# Substitutions in a minibinder against a nucleotidyltransferase domain-containing protein

The target is a nucleotidyltransferase domain-containing protein from Candidatus Acidulodesulfobacterales.

Target sequence: MKSLKTLNLKDNEVQAITELKKRILQLYPDAAIVLFGSKARGDFNKDSDIDLLILLDAAVNSKVESNIISNALSNVYLKYPDNVFNILIKNENEWNHYKGNPFLKENINKEGIYI

Starting binder sequence: NYEEMLDLLDETKEYLEELEKKTDDKELKKVIEAMSELADEMIDFVEEYMDEEEDEEDEEIVDDYEREVVRFQRRIARLRKRAKRRLRQ

Computed backbone of the complex, before any changes:
């Protein structure tokens, strides 16, 4: 929470991210949430999307994704409808050994902010 | 539920039609029209799911519906940001 407030985000954005984090932790108490992309770098315009990586201890399958979509993300859109989220959901161990797009992995490691 | 979603979409379309009449800004009118068209697409989508009452018990079909709702919410959020940007100017 302290890191989120130091990012010079709009109040509405802070509120939306805070609500999303709260709902995700209610579903997955051990989840880690990492802000990345332009809002983490500070090189955003006011219309930039909110890019989040959600790291879970459990395996990530379609049921886990649906649970986050239905019981967290949708509710946040209802309450804070002016925010656009891009969500990446990964198992933490798989993310640590991620061999896919090396630029994506490297960028998140450099700029990611645990919130 | 589906019926509440349709009521919300109908109310949204009525509001958008009134808002469009109150502005001469061509770019704002385009954004309002895009939101109205998106609402029409979502109405059609919701109505298809209402015709399949047995589908409400199918976990995969309910999951597909909710994914499309969030996709709609995301698309409408982007258009709302464009509209607010025009109003600030």
């Amino acid at each position: 929470m302290k890191s989120l407030k130091t990012l010079n985000l709009k109040d509405n954005e802070v509120q939306a991210i805070t609500e999303l984090k709260k709902r995700i932790l209610q579903l997955y108490p051990d989840a880690a949430i990492v802000l990345f992309g332009s809002k983490a770098r500070g090189d955003f315009n006011k219309d930039s999307d909110i890019d989040l990586l959600i790291l879970l201890d459990a395996a990530v399958n379609s049921k886990v994704e649906s649970n986050i979509i239905s019981n967290a993300l949708s509710n946040v859109y209802l309450k804070y409808p002016d925010n656009v989220f891009n969500i990446l959901i990964k198992n933490e161990n798989e993310w640590n050994h991620y061999k896919g797009n090396p630029f994506l992995k490297e960028n998140i490691n450099k700029e990611g902010i645990y919130i | 539920n589906y019926e509440e979603m349709l009521d919300l979409l109908d109310e949204t379309k009525e509001y958008l039609e009134e808002l469009e009449k109150k502005t001469d800004d061509k770019e704002l009118k385009k954004v309002i029209e895009a939101m109205s068209e998106l609402a029409d697409e979502m109405i059609d989508f919701v109505e298809e799911y209402m015709d399949e009452e047995e589908d409400e018990e199918d976990e995969e079909i309910v999951d597909d519906y909710e994914r499309e709702v969030v996709r709609f919410q995301r698309r409408i959020a982007r258009l709302r940001k464009r509209a607010k940007r025009r109003l600030r100017q």

All structures and binding effects described here are computed predictions, not measurements.

## Design 1: tyrosine at 80, arginine at 81, glutamate at 84

With tyrosine in place of the binder's Arg80, arginine in place of Lys81 and glutamate in place of Lys84, the design is strongly disfavored by the calculation against the start. No reliable complex emerges. On the binder's third helix, Arg80 and Lys84 originally form salt bridges to target Asp82, while Lys81 hydrogen-bonds to the backbone of target Asp47 and Ser48. Removing two positive charges and adding a negative one probably suits these acidic loops poorly, though no substitution is isolated.

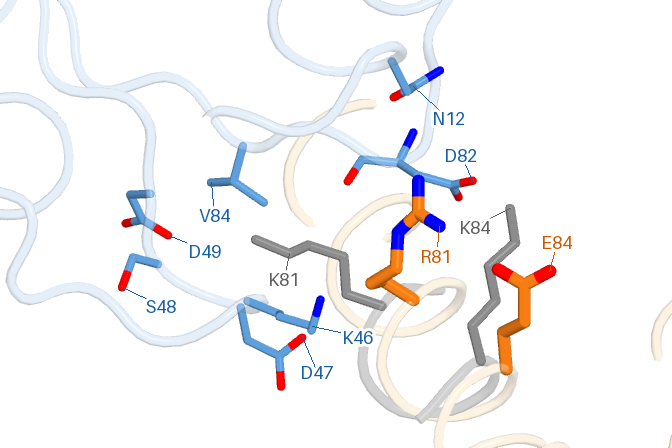
Arginine at 81 and glutamate at 84, laid onto the earlier pose near target Asp47, Ser48 and Asp82, with old side chains gray, new ones orange and target residues blue. These views use one predicted model apiece and draw its polar contacts as dashes; the description keeps to bonds found in a majority of the models.

## Design 2: aspartate at 59, isoleucine at 70, glutamate at 78

Aspartate in place of the binder's Glu59, isoleucine in place of Val70 and glutamate in place of Arg78 together come out far behind the start in the prediction. The model cannot place this binder with confidence. Originally, Glu59 pairs with target Lys63, Val70 rests against the target helix, and Arg78 pairs with target Asp49. Charge reversal beside Asp49 is a plausible culprit, but the three effects cannot be separated.

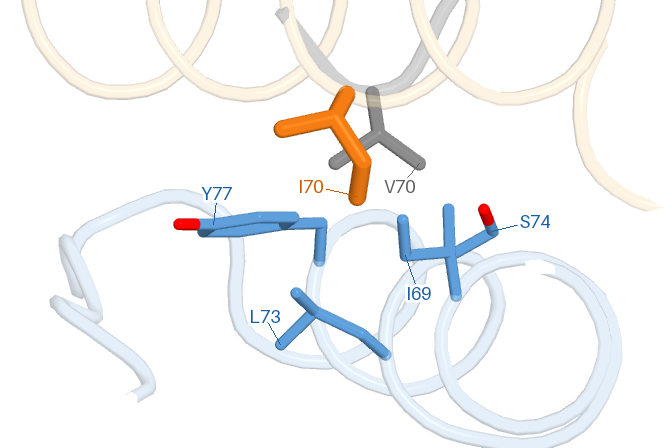
Isoleucine replacing binder Val70, near target Ile69, Leu73, Ser74 and Tyr77.

## Design 3: leucine at 70

Leucine in place of the binder's Val70 is predicted to be highly deleterious in the starting design. Valine nestles among target Ile69, Leu73, Ser74 and Tyr77, whereas the variant has no dependable pose. Leucine is also hydrophobic and only one carbon larger, so the contacts do not explain the size of the loss.

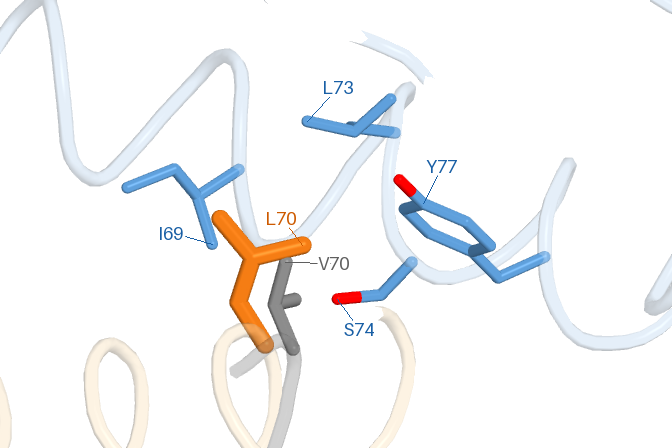
Leucine replacing binder Val70, near target Ile69, Leu73, Ser74 and Tyr77.

## Design 4: glutamine at 67, tyrosine at 74, valine at 77

A binder with glutamine in place of Arg67, tyrosine in place of Arg74 and valine in place of Ala77 is expected to be much weaker than the start. Its placement is uncertain. The original arginines form salt bridges to target Glu65 and Asp49, respectively, and Ala77 lies against target Tyr77. Lost charge, crowding or both could be responsible.

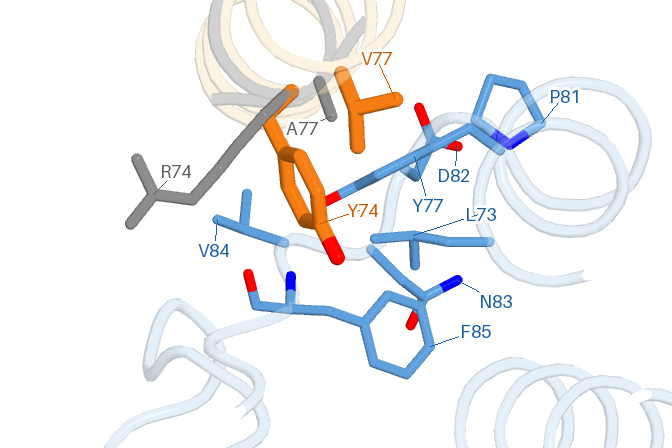
Tyrosine at 74 and valine at 77, laid onto the earlier pose near target Tyr77, Val84 and Phe85.

## Design 5: lysine at 74

The calculation favors lysine in place of the binder's Arg74, making this the best design so far. Lysine retains arginine's packing against target Tyr77 and Val84, along with its hydrogen bonds to Asn86 and the Phe85 backbone. The salt bridge to target Asp49 disappears, so it seems dispensable at this position. A slimmer cation may fit better beside the target strand, although no new contact accounts for the gain.

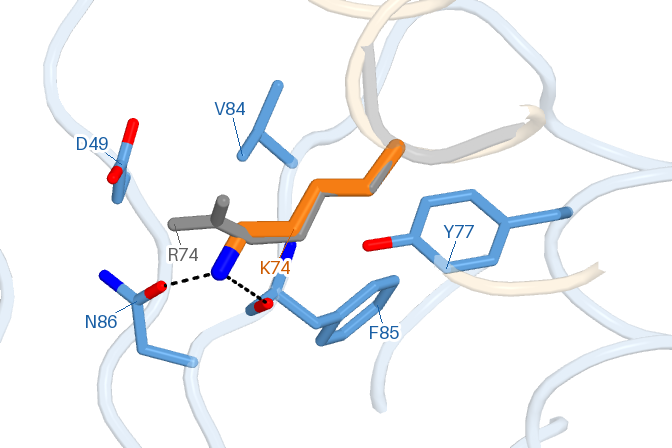
Lysine replacing binder Arg74, near target Asp49, Tyr77, Val84, Phe85 and Asn86.

## Design 6: aspartate at 74

Aspartate in place of the binder's new Lys74 is far inferior by the score, and no credible pose remains. Aspartate lacks both the long aliphatic stem that lies on target Val84 and the donor group that bonds to the Phe85 backbone. It may also be repelled by target Asp49. Lysine stays.

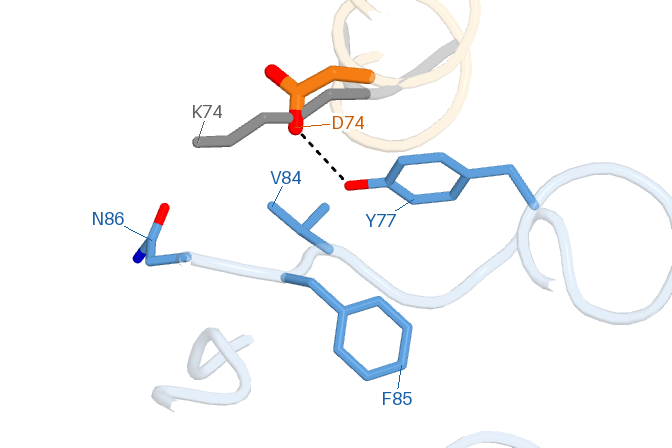
Aspartate replacing binder Lys74, near target Tyr77, Val84, Phe85 and Asn86.

## Design 7: arginine at 73

With arginine in place of Gln73, the binder comes out far behind the best design so far in the prediction. Glutamine hydrogen-bonds to both the side chain and backbone of target Ser74 and leans on target Tyr77. The variant cannot be docked convincingly. An amide both donates and accepts hydrogen bonds, a role that the longer, donor-only arginine probably cannot fill.

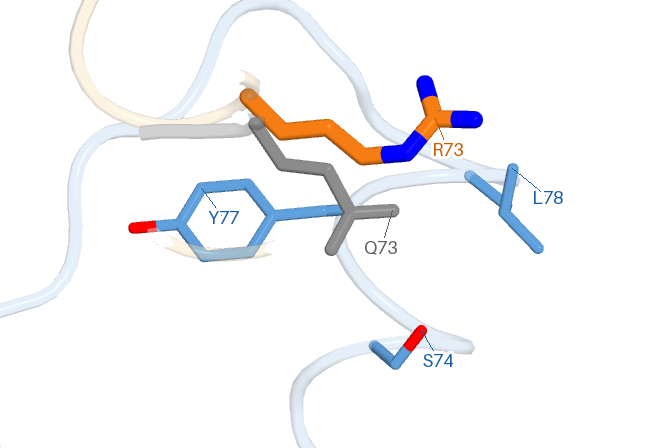
Arginine replacing binder Gln73, near target Ser74, Tyr77 and Leu78.

## Design 8: phenylalanine at 8, glycine at 55, leucine at 63

Phenylalanine in place of the binder's Leu8, glycine in place of Asp55 and leucine in place of Asp63 are together predicted to be beneficial. All three carry forward into the new best design so far.

Leu8, on the first helix, has no lasting target contact, but phenylalanine reaches target Leu78 and Pro81, and binder Met5 now meets Leu78 too. Asp63 only grazes target Ser66, whereas leucine covers Ser62, Glu65 and Ser66. Loop position 55 stays clear of the target. Binder Val70 and Lys74 lose their packing with target Tyr77. Added nonpolar contact and the removal of an acid near target Glu65 may explain the gain, but the credit cannot be divided.

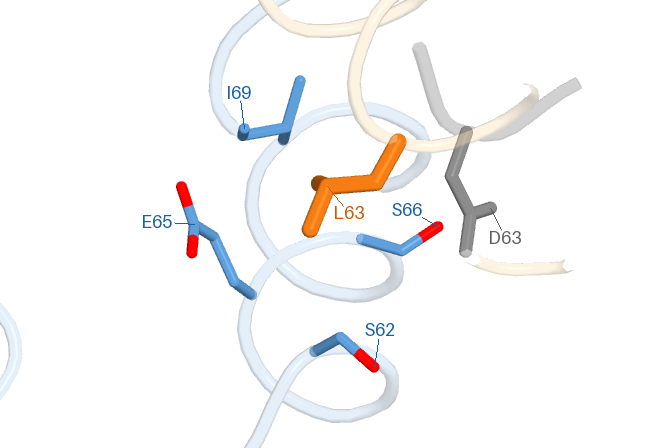
Leucine replacing binder Asp63, near target Ser62, Glu65, Ser66 and Ile69.

## Design 9: glutamine at 5, leucine at 80 and 88

Glutamine in place of the binder's Met5, with leucine in place of both Arg80 and Arg88, gives what is expected to be a weaker binder than design 8. Gln5 gives up methionine's contact with target Leu78. Leu80 lies against target Pro81 and Asp82 but cannot supply arginine's hydrogen bond or salt bridge. Leu88 removes a positive charge near target Lys10, a relief that apparently does not offset the losses.

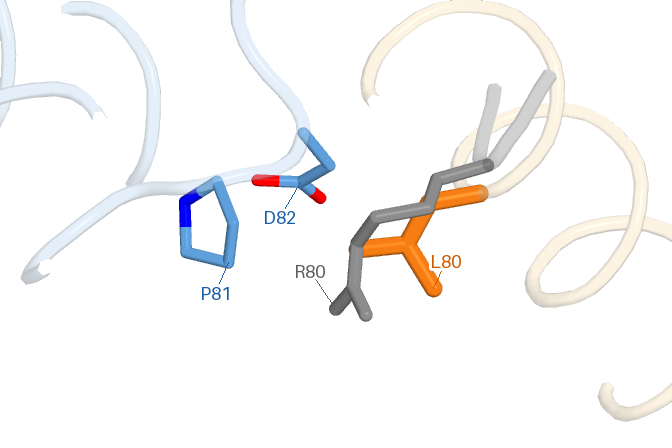
Leucine replacing binder Arg80, near target Pro81 and Asp82.

## Design 10: tyrosine at 81

The calculation strongly disfavors tyrosine in place of the binder's Lys81. Lysine hydrogen-bonds to the backbone of target Asp47 and Ser48 and packs against Asp47 and Asp82. Tyrosine merely brushes these aspartates and target Lys10, and binder Met5 loses touch with target Leu78. A rigid, neutral ring seems a poor match for a site of carbonyls and carboxylates.

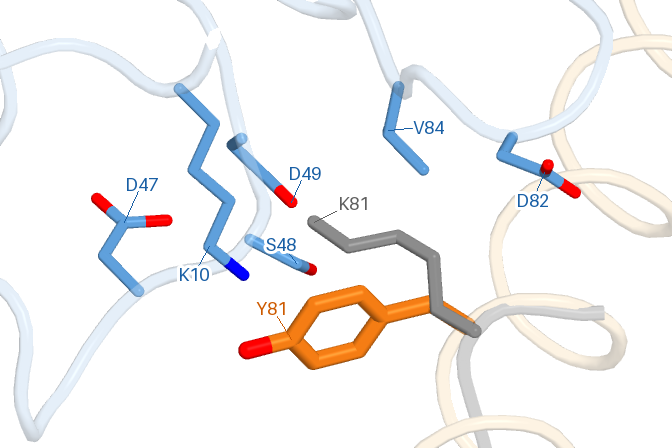
Tyrosine replacing binder Lys81, near target Lys10, Asp47, Ser48 and Asp82.

## Design 11: lysine at 66, arginine at 77, methionine at 84

Lysine in place of the binder's Glu66, arginine in place of Ala77 and methionine in place of Lys84 make a design far inferior by the score to design 8. No trustworthy binding mode is found. Beforehand, Glu66 contacts target Ser66 and Ser70, Ala77 sits against target Tyr77, and Lys84 pairs with target Asp82. Arginine may overfill alanine's space, and methionine cannot form the salt bridge, but neither is tested alone.

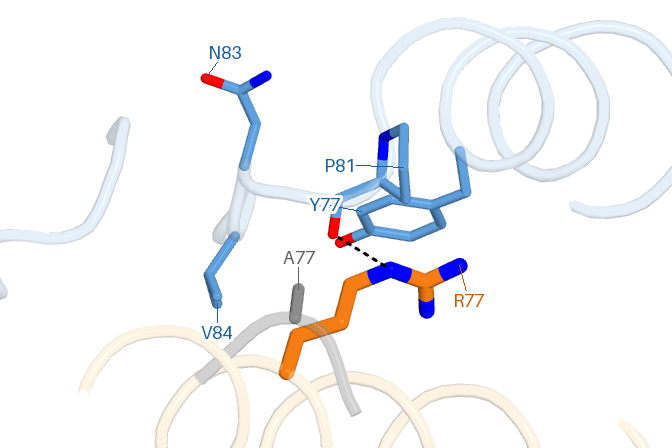
Arginine replacing binder Ala77, near target Tyr77, Pro81, Asn83 and Val84.

## Design 12: alanine at 66

Alanine in place of the binder's Glu66 comes out ahead in the prediction, and this becomes the best design so far. Glutamate's hydrogen bond to target Ser66 and contact with Ser70 give way to packing against Ser66 and Ile69. Elsewhere, binder Glu60 hydrogen-bonds to target Ser62, and binder Lys74 makes its bond to the target's Phe85 backbone again. A small, helix-favoring residue may let the helices settle together without burying a charge.

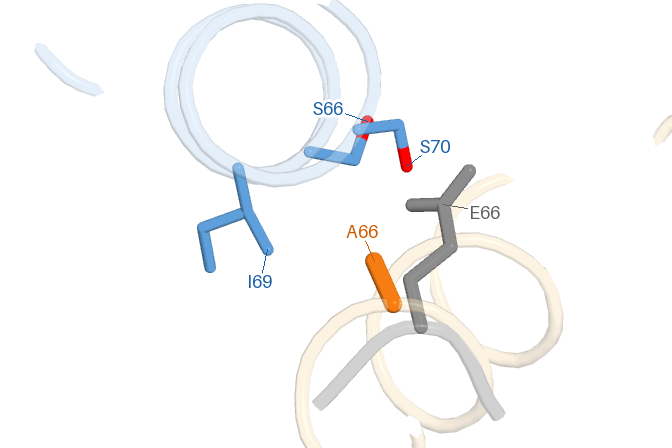
Alanine replacing binder Glu66, near target Ser66, Ile69 and Ser70.

## Design 13: aspartate at 59

Aspartate in place of the binder's Glu59 is predicted to be neutral and is not kept. By now glutamate only skims target Ser62 and Lys63, and aspartate rests against Lys63. Either acid appears acceptable at this edge, which suggests that the other substitutions in design 2 mattered more, although the background differs.

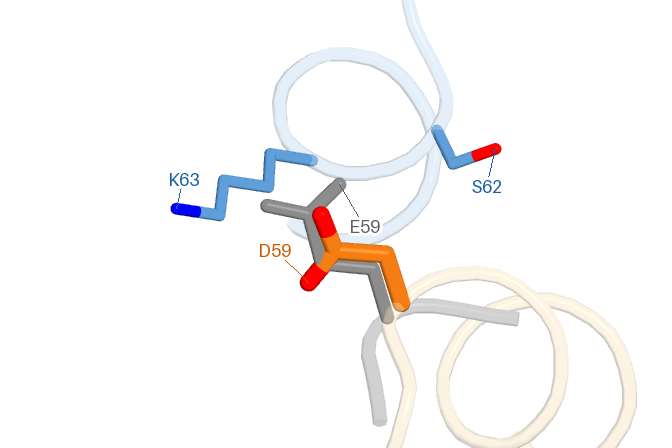
Aspartate replacing binder Glu59, near target Ser62 and Lys63.

## Design 14: alanine at 69

With alanine in place of Val69, the binder is expected to be weaker than design 12. Valine has only a glancing contact with target Ser74, and alanine has none that persists. The hydrogen bonds from binder Glu60 to target Ser62 and from binder Lys74 to target Phe85 also vanish. Valine may therefore help indirectly, by positioning the helix.

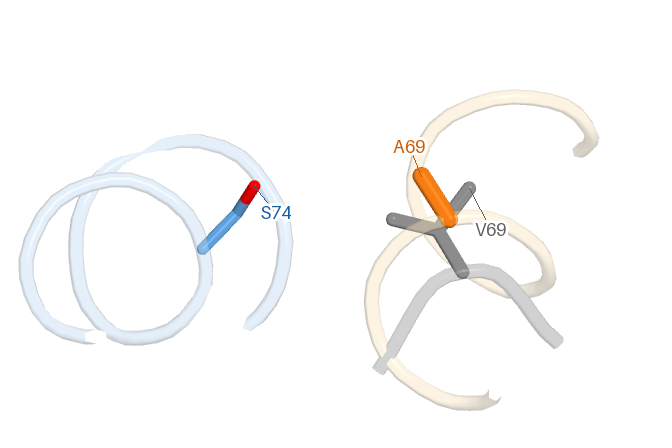
Alanine replacing binder Val69, near target Ser74.

## Design 15: alanine at 30, leucine at 80, glutamine at 81

Alanine in place of the binder's Lys30, leucine in place of Arg80 and glutamine in place of Lys81 are jointly disfavored by the calculation. Position 30, on the second helix, makes no stable target contact either way. Leu80 again forfeits the salt bridge to target Asp82. Gln81 bonds to the Asp82 backbone instead of the backbone of target Lys46 and Asp47, and binder Phe8 leaves target Pro81. Less positive charge facing the acidic loops is a likely shared cause.

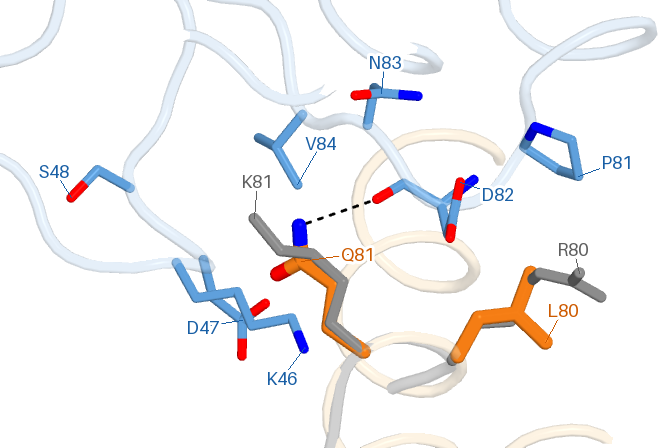
Leucine at binder position 80 and glutamine at 81, near target Lys46, Asp47, Pro81 and Asp82.

## Design 16: leucine at 70

Leucine in place of the binder's Val70, this time in design 12, comes out about level in the prediction. It keeps valine's contacts with target Ile69 and Leu73 and trades Ser74 for Tyr77. Binder Lys74 also gains target Tyr77 but loses Val84 and Phe85, and binder Glu60 loses target Ser62. Valine is retained. The contrast with design 3 suggests that tolerance for leucine depends on the rest of the interface.

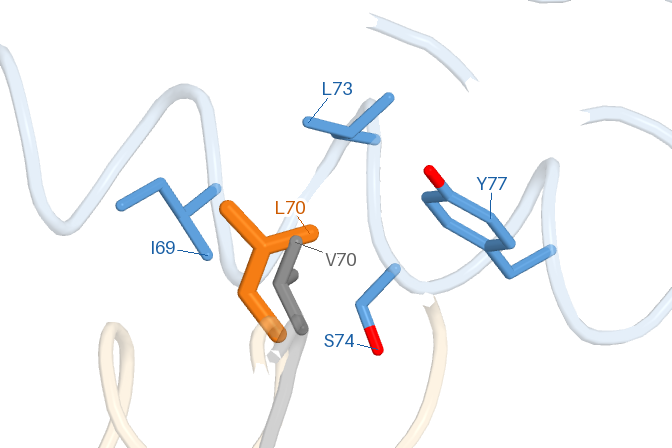
Leucine replacing binder Val70, beside target Ile69, Leu73, Ser74 and Tyr77.

## Design 17: glutamine at 60

Glutamine in place of the binder's Glu60 is roughly equivalent by the score and is not adopted. The hydrogen bond to target Ser62 fades to a marginal contact, so this peripheral bond probably contributes little.

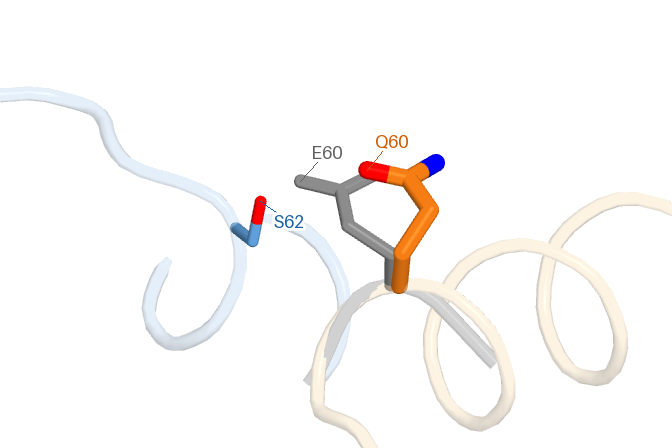
Glutamine replacing binder Glu60, near target Ser62.

## Design 18: tryptophan at 63, glutamine at 66 and 67

Tryptophan in place of the binder's Leu63, with glutamine in place of both Ala66 and Arg67, is predicted to be highly deleterious. Despite its size, tryptophan keeps only target Ser66 of leucine's three partners. Gln66 bonds to target Ser70 but abandons Ser66 and Ile69, while Gln67 loses the salt bridge to target Glu65. Binder Lys74 also loses its bond to target Phe85. Extra bulk and lost charge may both unseat the helix.

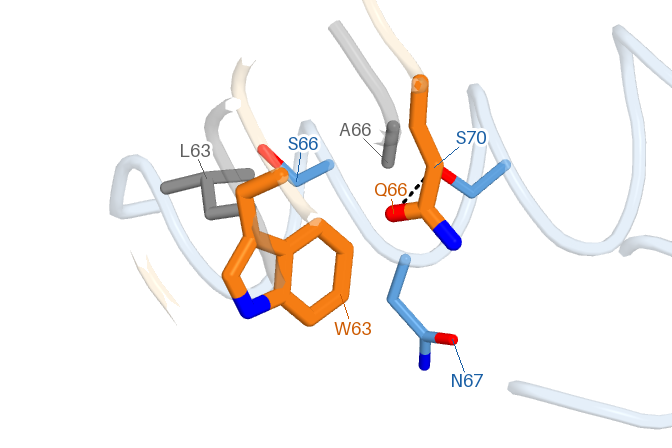
Tryptophan at 63 and glutamine at 66, with the old binder laid onto the new pose, near target Ser66, Asn67 and Ser70.

## What this target wants from a binder

The best overall is design 12, carrying Phe8, Gly55, Leu63, Ala66 and Lys74. It is far superior to the start by the score, and its interface is modelled with confidence.

Final binder sequence: NYEEMLDFLDETKEYLEELEKKTDDKELKKVIEAMSELADEMIDFVEEYMDEEEGEEDEEIVLDYAREVVRFQKRIARLRKRAKRRLRQ

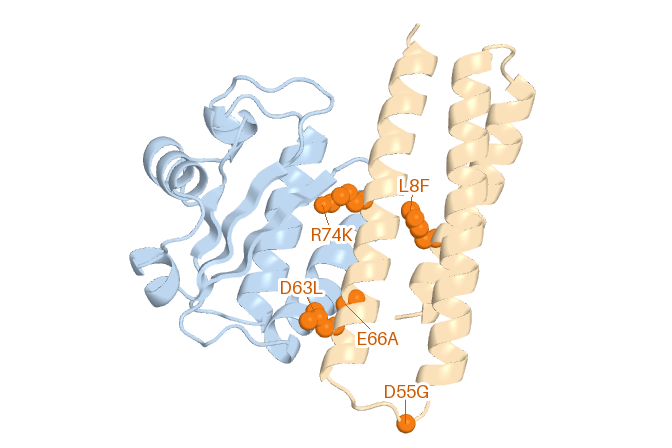
The whole final complex, with the target pale blue, the binder pale orange and side chains that differ from the start as orange spheres.

The binder's third helix carries most of the interface. Along the target helix, the predictions favor compact nonpolar side chains: alanine at 66, valine at 69, valine or (in the final background) leucine at 70, and probably leucine at 63. They also favor Gln73 for hydrogen bonding to target Ser74, and are consistent with keeping Arg67 opposite target Glu65. From the first helix, Met5 and Phe8 add hydrophobic cover over target Leu78 and Pro81.

Toward the target's strand and acidic loops, the predictions favor long, positive side chains. Lysine is preferred at binder position 74, and Lys81 supplies hydrogen bonds to the loop backbone. Binder Arg78, Arg80, Lys84 and Arg85 pair with target Asp49, Asp82 and Asp47, though none is tested alone. Binder positions 59 and 60 tolerate conservative substitutions.

The clearest things to avoid, by these predictions, are aspartate at binder position 74, arginine at 73 and tyrosine at 81. Combined substitutions also warn against bulk at 63, 66 and 77, and against removing or reversing the positive charges that face the target's aspartates.